User: A lysine just past the end of a helix sticks out from this site on a bacterial DUF3240 domain-containing protein. How does the starting antibody Fv meet it?

Target: MKLIVVMSIEEYADHLRKLFITHKVPVYSEAPIQGFKLHQEQHEQDDWFVHRHLTIYSHLIFAFVAADKAQELLSAIENYSKENKLLNPIRAFQLAVENAV

Starting Fv: VH: DVQLQESGPSLVKPSQTLSLTCSVTGDSFELYLVSWIRKFPGNRLEYMGYVNVVGETAYNPSLKSRISITRDTSKNQYYLDLNSVTTEDTATYYCANRPFYYWGQGTLVTVSA VL: DIVLTQSPATLSVTPGNSVSLSCRASQSVEDAVHWYQQKSHESPRLLIKAASTLASGIPSRFSGSGSGTDFTLSINSVETEDFGMYFCQQDYGDNDTFGGGTKLEIK

Predicted starting complex, target first:
Amino acid sequence: MKLIVVMSIEEYADHLRKLFITHKVPVYSEAPIQGFKLHQEQHEQDDWFVHRHLTIYSHLIFAFVAADKAQELLSAIENYSKENKLLNPIRAFQLAVENAV
Amino acid sequence: DVQLQESGPSLVKPSQTLSLTCSVTGDSFELYLVSWIRKFPGNRLEYMGYVNVVGETAYNPSLKSRISITRDTSKNQYYLDLNSVTTEDTATYYCANRPFYYWGQGTLVTVSA
Amino acid sequence: DIVLTQSPATLSVTPGNSVSLSCRASQSVEDAVHWYQQKSHESPRLLIKAASTLASGIPSRFSGSGSGTDFTLSINSVETEDFGMYFCQQDYGDNDTFGGGTKLEIK
């Protein structure tokens, strides 16, 4: 069993919910979050950031799923971002579940 | 399948704004990025920019000061505005709903006094 | 911008022979090169996506290869309907660009 965790800007949340529904995830949870930039080197290539959206994550969606479903969802999220040329990255992770009740 | 069709004026005077509409019909079109591309006399293609499914836009740097791409999802229409045109903007204009799969028929726009 | 250089500019071929068209990028674009055919008075048509994937409905005599900076479109046994313009395009960088095109014409 895997925990899949997805962070995005709030504007992408509706489409991410649709991806979870389309991929038949039976149960998922979501929350608003506050992202922060705390590092001093955020502008190492600062001239190219002037014309791009700064990504500060504001939405969290997660679910406990089988390992094959987790891989399917990661691939779907990557394809969604690539095919739509999204300006803000989506961060998605799968984590092993060691024990559950 | 997706179908795209460009519409708008075929003649525009210099210094005016060129305004075109792309009408999109067919299955699953709300998942597609819509791009504008133009073909100059002499067969050179230029990518102009896009609007994506969440309304984000990106523009060719050479056009960024003059271009606006917008959409109306309720009408399934996408719009190109190009300000301050010159005769060098004479081209066939295409919209494409996945730059890799579907193209409109193209519309020739001549910029002439 | 990433410059795509297509060669040759014109390619004359007798129907039934095979040809290869070249597209070279000014920097690595991984596999993010796509190939289009455009016949006179028609819109471009996607032939190959992501360097090597044949688009739906495209005859199997078309194939693509390459990665990084060097890409090839191959047409095995050219047919008369294949004559026209061929363009490569990259979508790896911040701004998509097209090659200058190769005209495929009857010898």
């Amino acid at each position: 069993m895997k925990l899949i965790v997805v962070m995005s800007i709030e504007e992408y949340a509706d489409h991410l919910r649709k991806l979870f529904i389309t991929h038949k995830v039976p149960v998922y949870s979501e929350a608003p979050i506050q992202g922060f930039k705390l590092h001093q080197e955020q502008h190492e290539q600062d001239d190219w950031f002037v014309h791009r959206h700064l990504t500060i994550y504001s939405h969290l969606i997660f679910a406990f799923v089988a390992a094959d479903k987790a891989q399917e969802l990661l691939s779907a999220i990557e394809n969604y971002s690539k095919e739509n040329k999204l300006l803000n990255p989506i961060r998605a992770f799968q984590l092993a579940v060691e024990n559950a009740v | 399948d997706v179908q795209l069709q460009e519409s708008g004026p075929s003649l525009v005077k210099p210094s005016q704004t060129l305004s075109l509409t792309c009408s999109v019909t067919g299955d699953s079109f709300e998942l597609y990025l819509v791009s504008w591309i133009r073909k100059f006399p002499g067969n050179r293609l230029e990518y102009m920019g896009y609007v994506n499914v969440v309304g984000e836009t990106a523009y060719n740097p050479s056009l960024k000061s003059r271009i606006s791409i917008t959409r109306d999802t309720s009408k399934n229409q996408y719009y190109l505005d190009l300000n301050s045109v010159t005769t060098e903007d004479t081209a066939t204009y295409y919209c494409a709903n996945r730059p890799f799969y579907y193209w409109g028929q193209g519309t020739l726009v001549t910029v002439s006094a | 911008d990433i410059v795509l250089t297509q060669s040759p500019a014109t390619l004359s071929v007798t129907p039934g022979n095979s040809v290869s068209l070249s597209c070279r990028a000014s920097q690595s674009v991984e596999d993010a090169v796509h190939w289009y055919q455009q016949k006179s008075h028609e819109s471009p048509r996607l032939l190959i996506k992501a360097a090597s994937t044949l688009a739906s409905g495209i005859p199997s005599r078309f194939s693509g290869s390459g990665s990084g900076t060097d890409f090839t479109l191959s047409i095995n046994s050219v047919e008369t309907e294949d004559f026209g313009m061929y363009f490569c395009q990259q979508d790896y960088g911040d701004n998509d660009t097209f090659g200058g095109g190769t005209k495929l014409e009857i010898k």

Advisor: The complexes are computed models and the binding outcomes are predictions drawn from them, so nothing here is measured. Numbering is sequential along each chain; binder residues carry VH or VL, and the rest are the target's.

That lysine, Lys85, pairs with VL Asp96 and lies against VH Leu33 and VH Tyr50. VH Asn52 hydrogen-bonds to the Asn84 backbone, while VH Val54 and VH Glu56 meet Tyr12.

User: What happens with VH L31F and N52Q plus VL D94Y?

Advisor: Predicted affinity is far lower, and the Fv cannot be placed reliably. Of the original residues, only VH Asn52 has a steady contact, so the longer glutamine may spoil its hydrogen bond to Asn84.

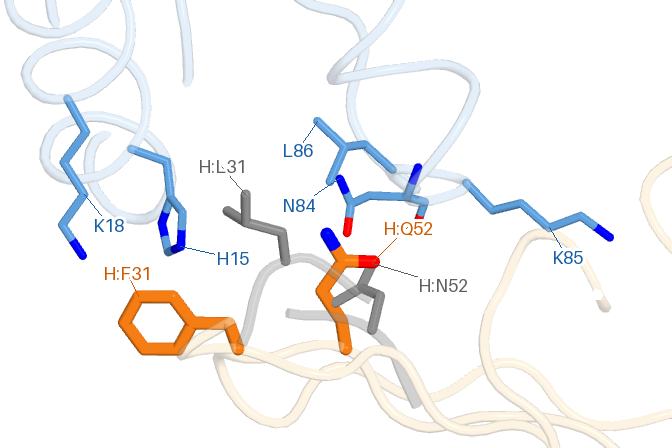
VH N52Q and L31F are overlaid on the earlier pose near His15, Asn84 and Lys85, with old side chains gray, new ones orange and target residues blue. The close-ups each come from a single predicted structure, whose polar contacts are dashed; the text counts only contacts that most of the models share.

User: What about VL A32D and D94L?

Advisor: These replacements are expected to enhance affinity, and both enter the baseline, the best design so far. Neither position has a steady contact beforehand. Now VL Asp32 forms a salt bridge with Lys82, and VL Leu94 lays its nonpolar side chain against Lys85 and Leu87. The backbones of VL Asp91 and VL Gly93 also gain hydrogen bonds to Lys85. Either replacement could be responsible.

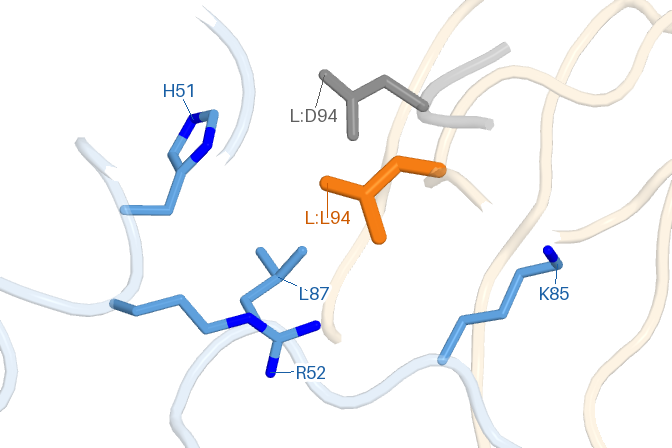
VL D94L is shown with Lys85 and Leu87.

User: And VH L31F with VL D96Y?

Advisor: Predicted affinity is lower than the baseline's. VH position 31 keeps its backbone hydrogen bond to Asn84, but VL Tyr96 only rests against Lys85, where aspartate offers a complementary charge. Losing that salt bridge probably matters, although the pose also shifts and VH Pro99 leaves Glu83.

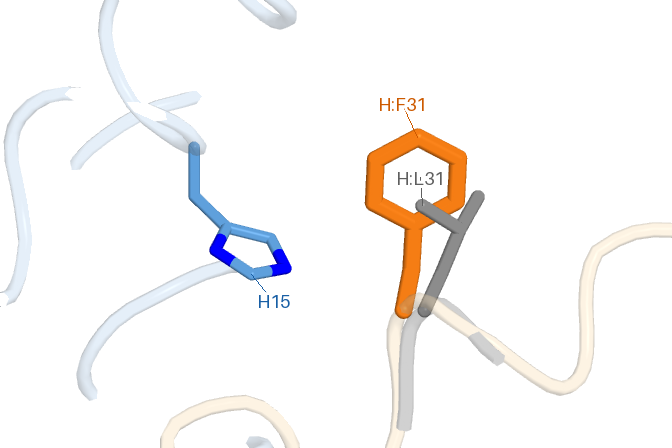
VH L31F appears with His15.

User: How do VH V54F and P99A fare?

Advisor: Predicted affinity is essentially unchanged, so neither is kept. VH Phe54 reaches beyond valine's Tyr12 contact to Tyr80 and Leu86, while VH Ala99 loses proline's contact with Glu83. Some packing on Asn84 and a hydrogen bond to Lys85 also go, so gains and losses may cancel.

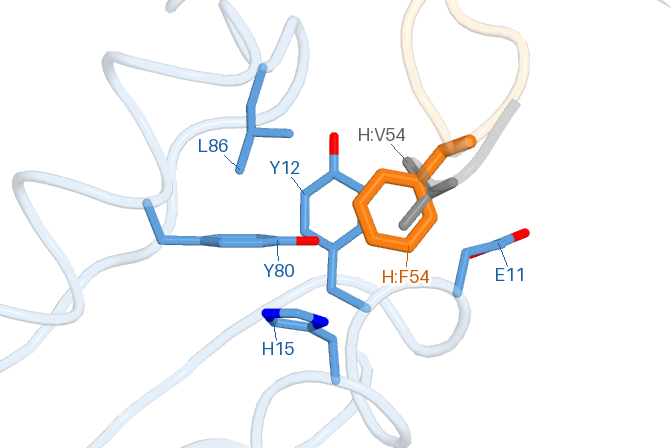
VH V54F is drawn among Tyr12, His15, Tyr80 and Leu86.

User: What does a trial of VH L33A with VL Y92K and D96Y give?

Advisor: It is expected to reduce affinity. Shortening VH Leu33 keeps its Asn84 contact but gives up Lys85, and VL Tyr96 again trades the salt bridge for packing. VL Lys92, at a previously unengaged position, only grazes Lys85. A looser hold on that lysine is the likely cost.

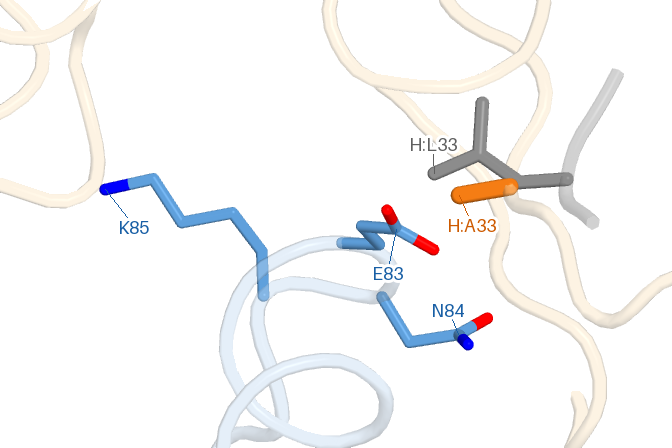
VH L33A is shown beside Glu83, Asn84 and Lys85.

User: What about VH N52S and V53Q with VL L94Q?

Advisor: Predicted affinity is much lower, with no dependable pose. The trial alters the hydrogen-bond partner of Asn84 and puts polar glutamines at two packing positions: VH Val53, against His15, Tyr80 and Asn84, and VL Leu94, against Lys85 and Leu87. Any of these could contribute.

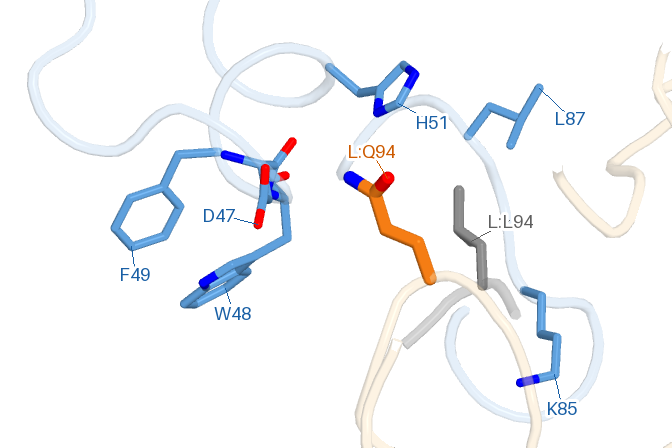
VL L94Q is overlaid on the earlier pose near Lys85 and Leu87.

User: And VH Y50D with N52K?

Advisor: The pair is expected to reduce affinity sharply, and the placement becomes uncertain. In the baseline, VH Tyr50 and VH Asn52 hydrogen-bond to the backbone of Lys85 and Asn84, respectively. Charged groups are costly to bury and may suit that stretch poorly.

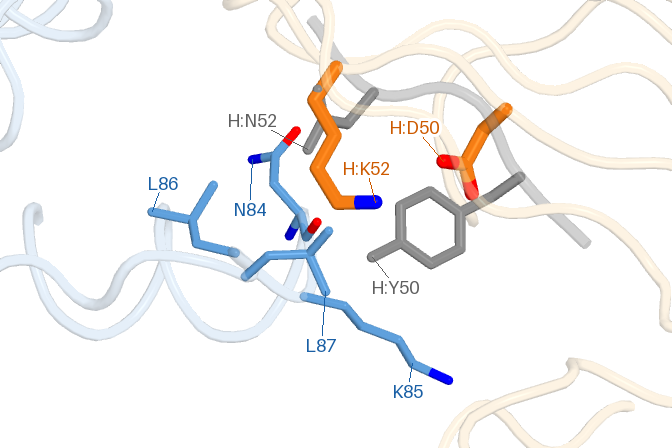
VH N52K and Y50D appear with Asn84, Lys85, Leu86 and Leu87.

User: What follows from VH L31N and V54F with VL G93T?

Advisor: Predicted affinity is higher, and all three join the baseline. Where valine meets only Tyr12, VH Phe54 also covers His15, Tyr80 and Leu86, a largely aromatic patch suited to a ring. Glu83 gains a salt bridge from VH Arg98 and a hydrogen bond and packing from VH Tyr101.

VH Asn31 and VL Thr93 lose their predecessors' backbone hydrogen bonds to Asn84 and Lys85, and VL Leu94 leaves Leu87. The ring and the Glu83 contacts plausibly outweigh such losses, though no replacement is tested alone.

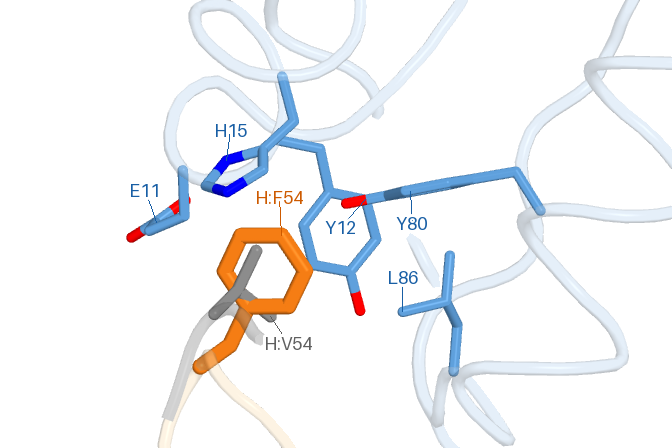
VH V54F is shown with Tyr12, His15, Tyr80 and Leu86.

User: How about VH F29I and L33A with VL N95L?

Advisor: Predicted affinity is lower. VH position 29 and VL position 95 have no steady target contact before or after. VH Ala33 merely brushes Glu83 and Asn84, where leucine sits against Asn84 and Lys85. Glu83 also loses its bonds to VH Arg98 and VH Tyr101, suggesting that leucine helps position its neighbors.

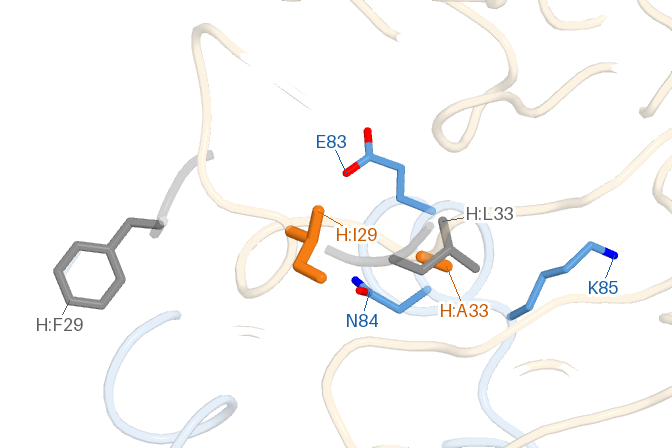
VH L33A and F29I are drawn with Glu83, Asn84 and Lys85.

User: And VH L33A together with P99A?

Advisor: This is expected to reduce affinity. VH Ala33 gains a backbone-to-backbone hydrogen bond with Glu83 but loses Lys85, and VH Ala99 still contacts Glu83 here. The hydrogen bonds from VH Tyr101 to Glu83 and VH Glu56 to Asn88 disappear. Leucine's missing bulk is again a plausible cause.

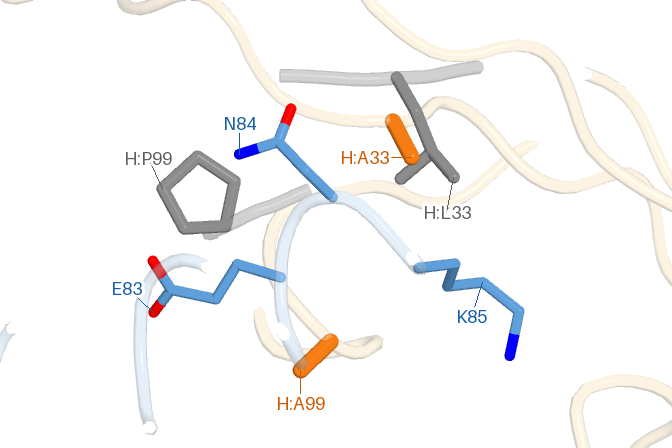
VH L33A and P99A appear beside Glu83, Asn84 and Lys85.

User: What do VH N52H and P99Y with VL D31T do?

Advisor: Predicted affinity is far lower, and no trustworthy pose emerges. VL Asp31 has no steady contact to lose, so suspicion falls on the larger rings, which may not fit where VH Asn52 meets Asn84 and VH Pro99 meets Glu83.

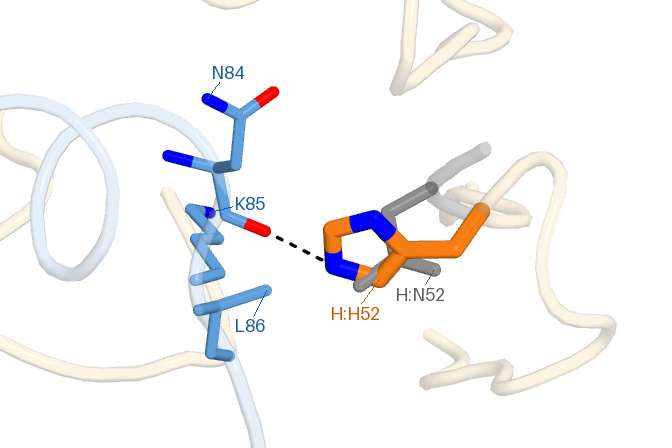
VH N52H is shown with Asn84, Lys85 and Leu86.

User: What about VH P99H with VL T93A?

Advisor: They are expected to reduce affinity. VL position 93 only skims Lys85 either way. VH His99 hardly reaches Glu83, which also loses its salt bridge to VH Arg98 and its contacts with VH Tyr101. Proline's rigidity may help shape this loop.

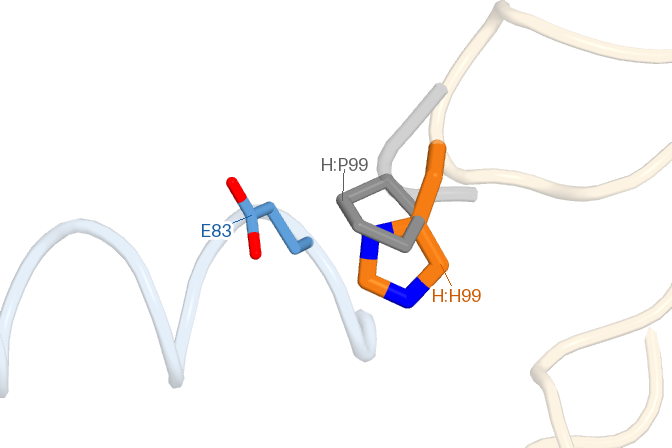
VH P99H is drawn next to Glu83.

User: And VH L33M with F54L?

Advisor: Predicted affinity is much lower. VH Met33 preserves the contacts with Asn84 and Lys85, whereas VH Leu54 retains only Tyr12 from the ring's patch, and VH Tyr101 leaves Glu83. That points toward the lost ring, without clearing methionine.

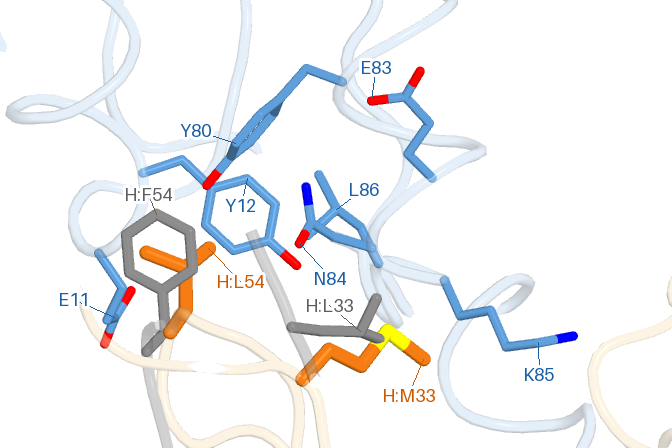
VH F54L and L33M appear with Tyr12, Tyr80, Asn84, Lys85 and Leu86.

User: How does VH R98T with VL D32P and K49S fare?

Advisor: The set is expected to reduce affinity. Each replacement removes a salt bridge: VL Asp32's with Lys82, and those of VH Arg98 and the framework residue VL Lys49 with Glu83. Only the threonine still touches the target, and faintly, so lost charge pairing probably explains the drop.

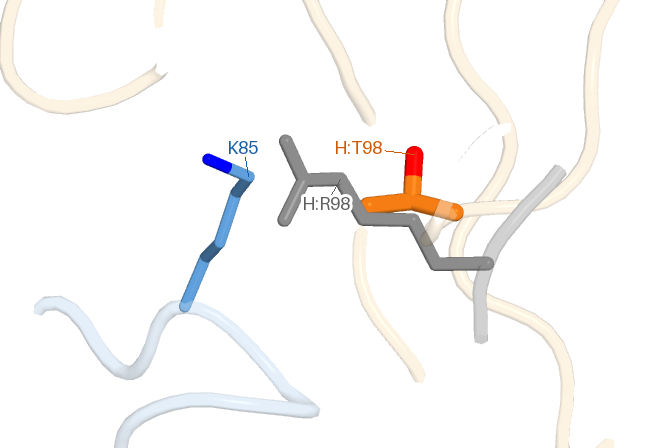
VH R98T is shown near Lys85, with the old binder overlaid on the new pose.

User: What about VH E56A with VL D32W?

Advisor: Predicted affinity is far lower, and the Fv has no reliable placement. Alanine cannot reproduce VH Glu56's hydrogen bonds to Tyr12, Asn88 and the Leu87 backbone, and tryptophan cannot form VL Asp32's salt bridge with Lys82. Both losses may contribute.

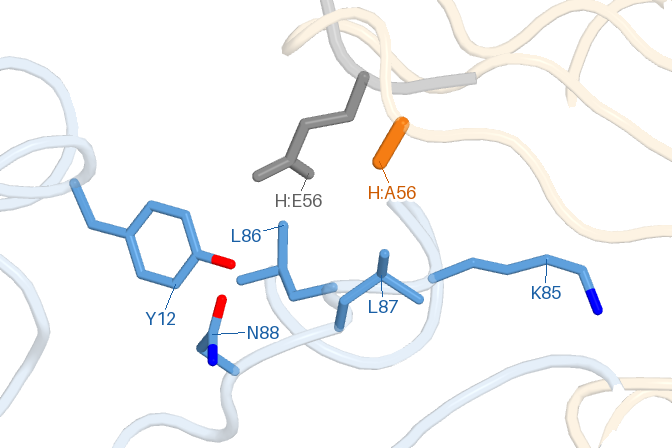
VH E56A is drawn with Tyr12, Leu87 and Asn88.

User: Which design is best overall?

Advisor: It is the baseline carrying VH L31N and V54F with VL A32D, G93T and D94L. Its predicted affinity is far higher than the starting Fv's, and its interface is modeled with confidence.

Final Fv: VH: DVQLQESGPSLVKPSQTLSLTCSVTGDSFENYLVSWIRKFPGNRLEYMGYVNVFGETAYNPSLKSRISITRDTSKNQYYLDLNSVTTEDTATYYCANRPFYYWGQGTLVTVSA VL: DIVLTQSPATLSVTPGNSVSLSCRASQSVEDDVHWYQQKSHESPRLLIKAASTLASGIPSRFSGSGSGTDFTLSINSVETEDFGMYFCQQDYTLNDTFGGGTKLEIK

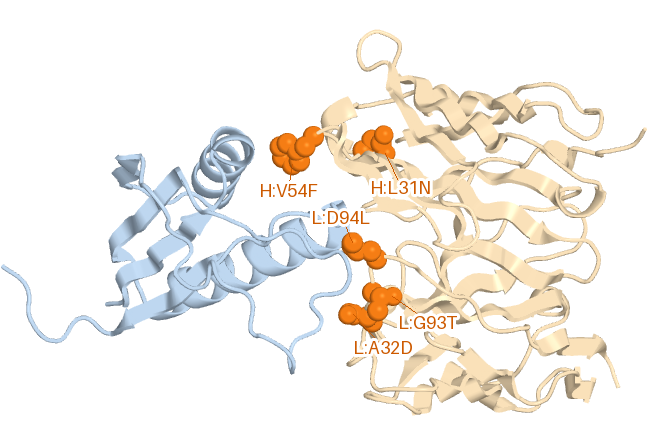
The whole final complex shows the target in pale blue, the binder in pale orange and the side chains that differ from the start as orange spheres.

User: What does this target want from a binder?

Advisor: The predictions favor complementary charges: VL Asp32 for Lys82, VL Asp96 for Lys85, and VH Arg98 and VL Lys49 for Glu83, supported by VH Pro99 and VH Tyr101. They also favor nonpolar bulk around Lys85 from VH Leu33 and VL Leu94, and an aromatic ring at VH position 54 against Tyr12, His15, Tyr80 and Leu86. VH Tyr50, VH Asn52 and VH Glu56 supply hydrogen bonds to the target's backbone.

Because the replacements come in groups, each role is an inference. Still, the predictions argue against removing salt bridges, shrinking VH Leu33, VH Phe54 or VH Glu56, or putting a large ring at VH position 99. They particularly favor keeping VH Asn52, since every trial that replaces it leaves no reliable pose.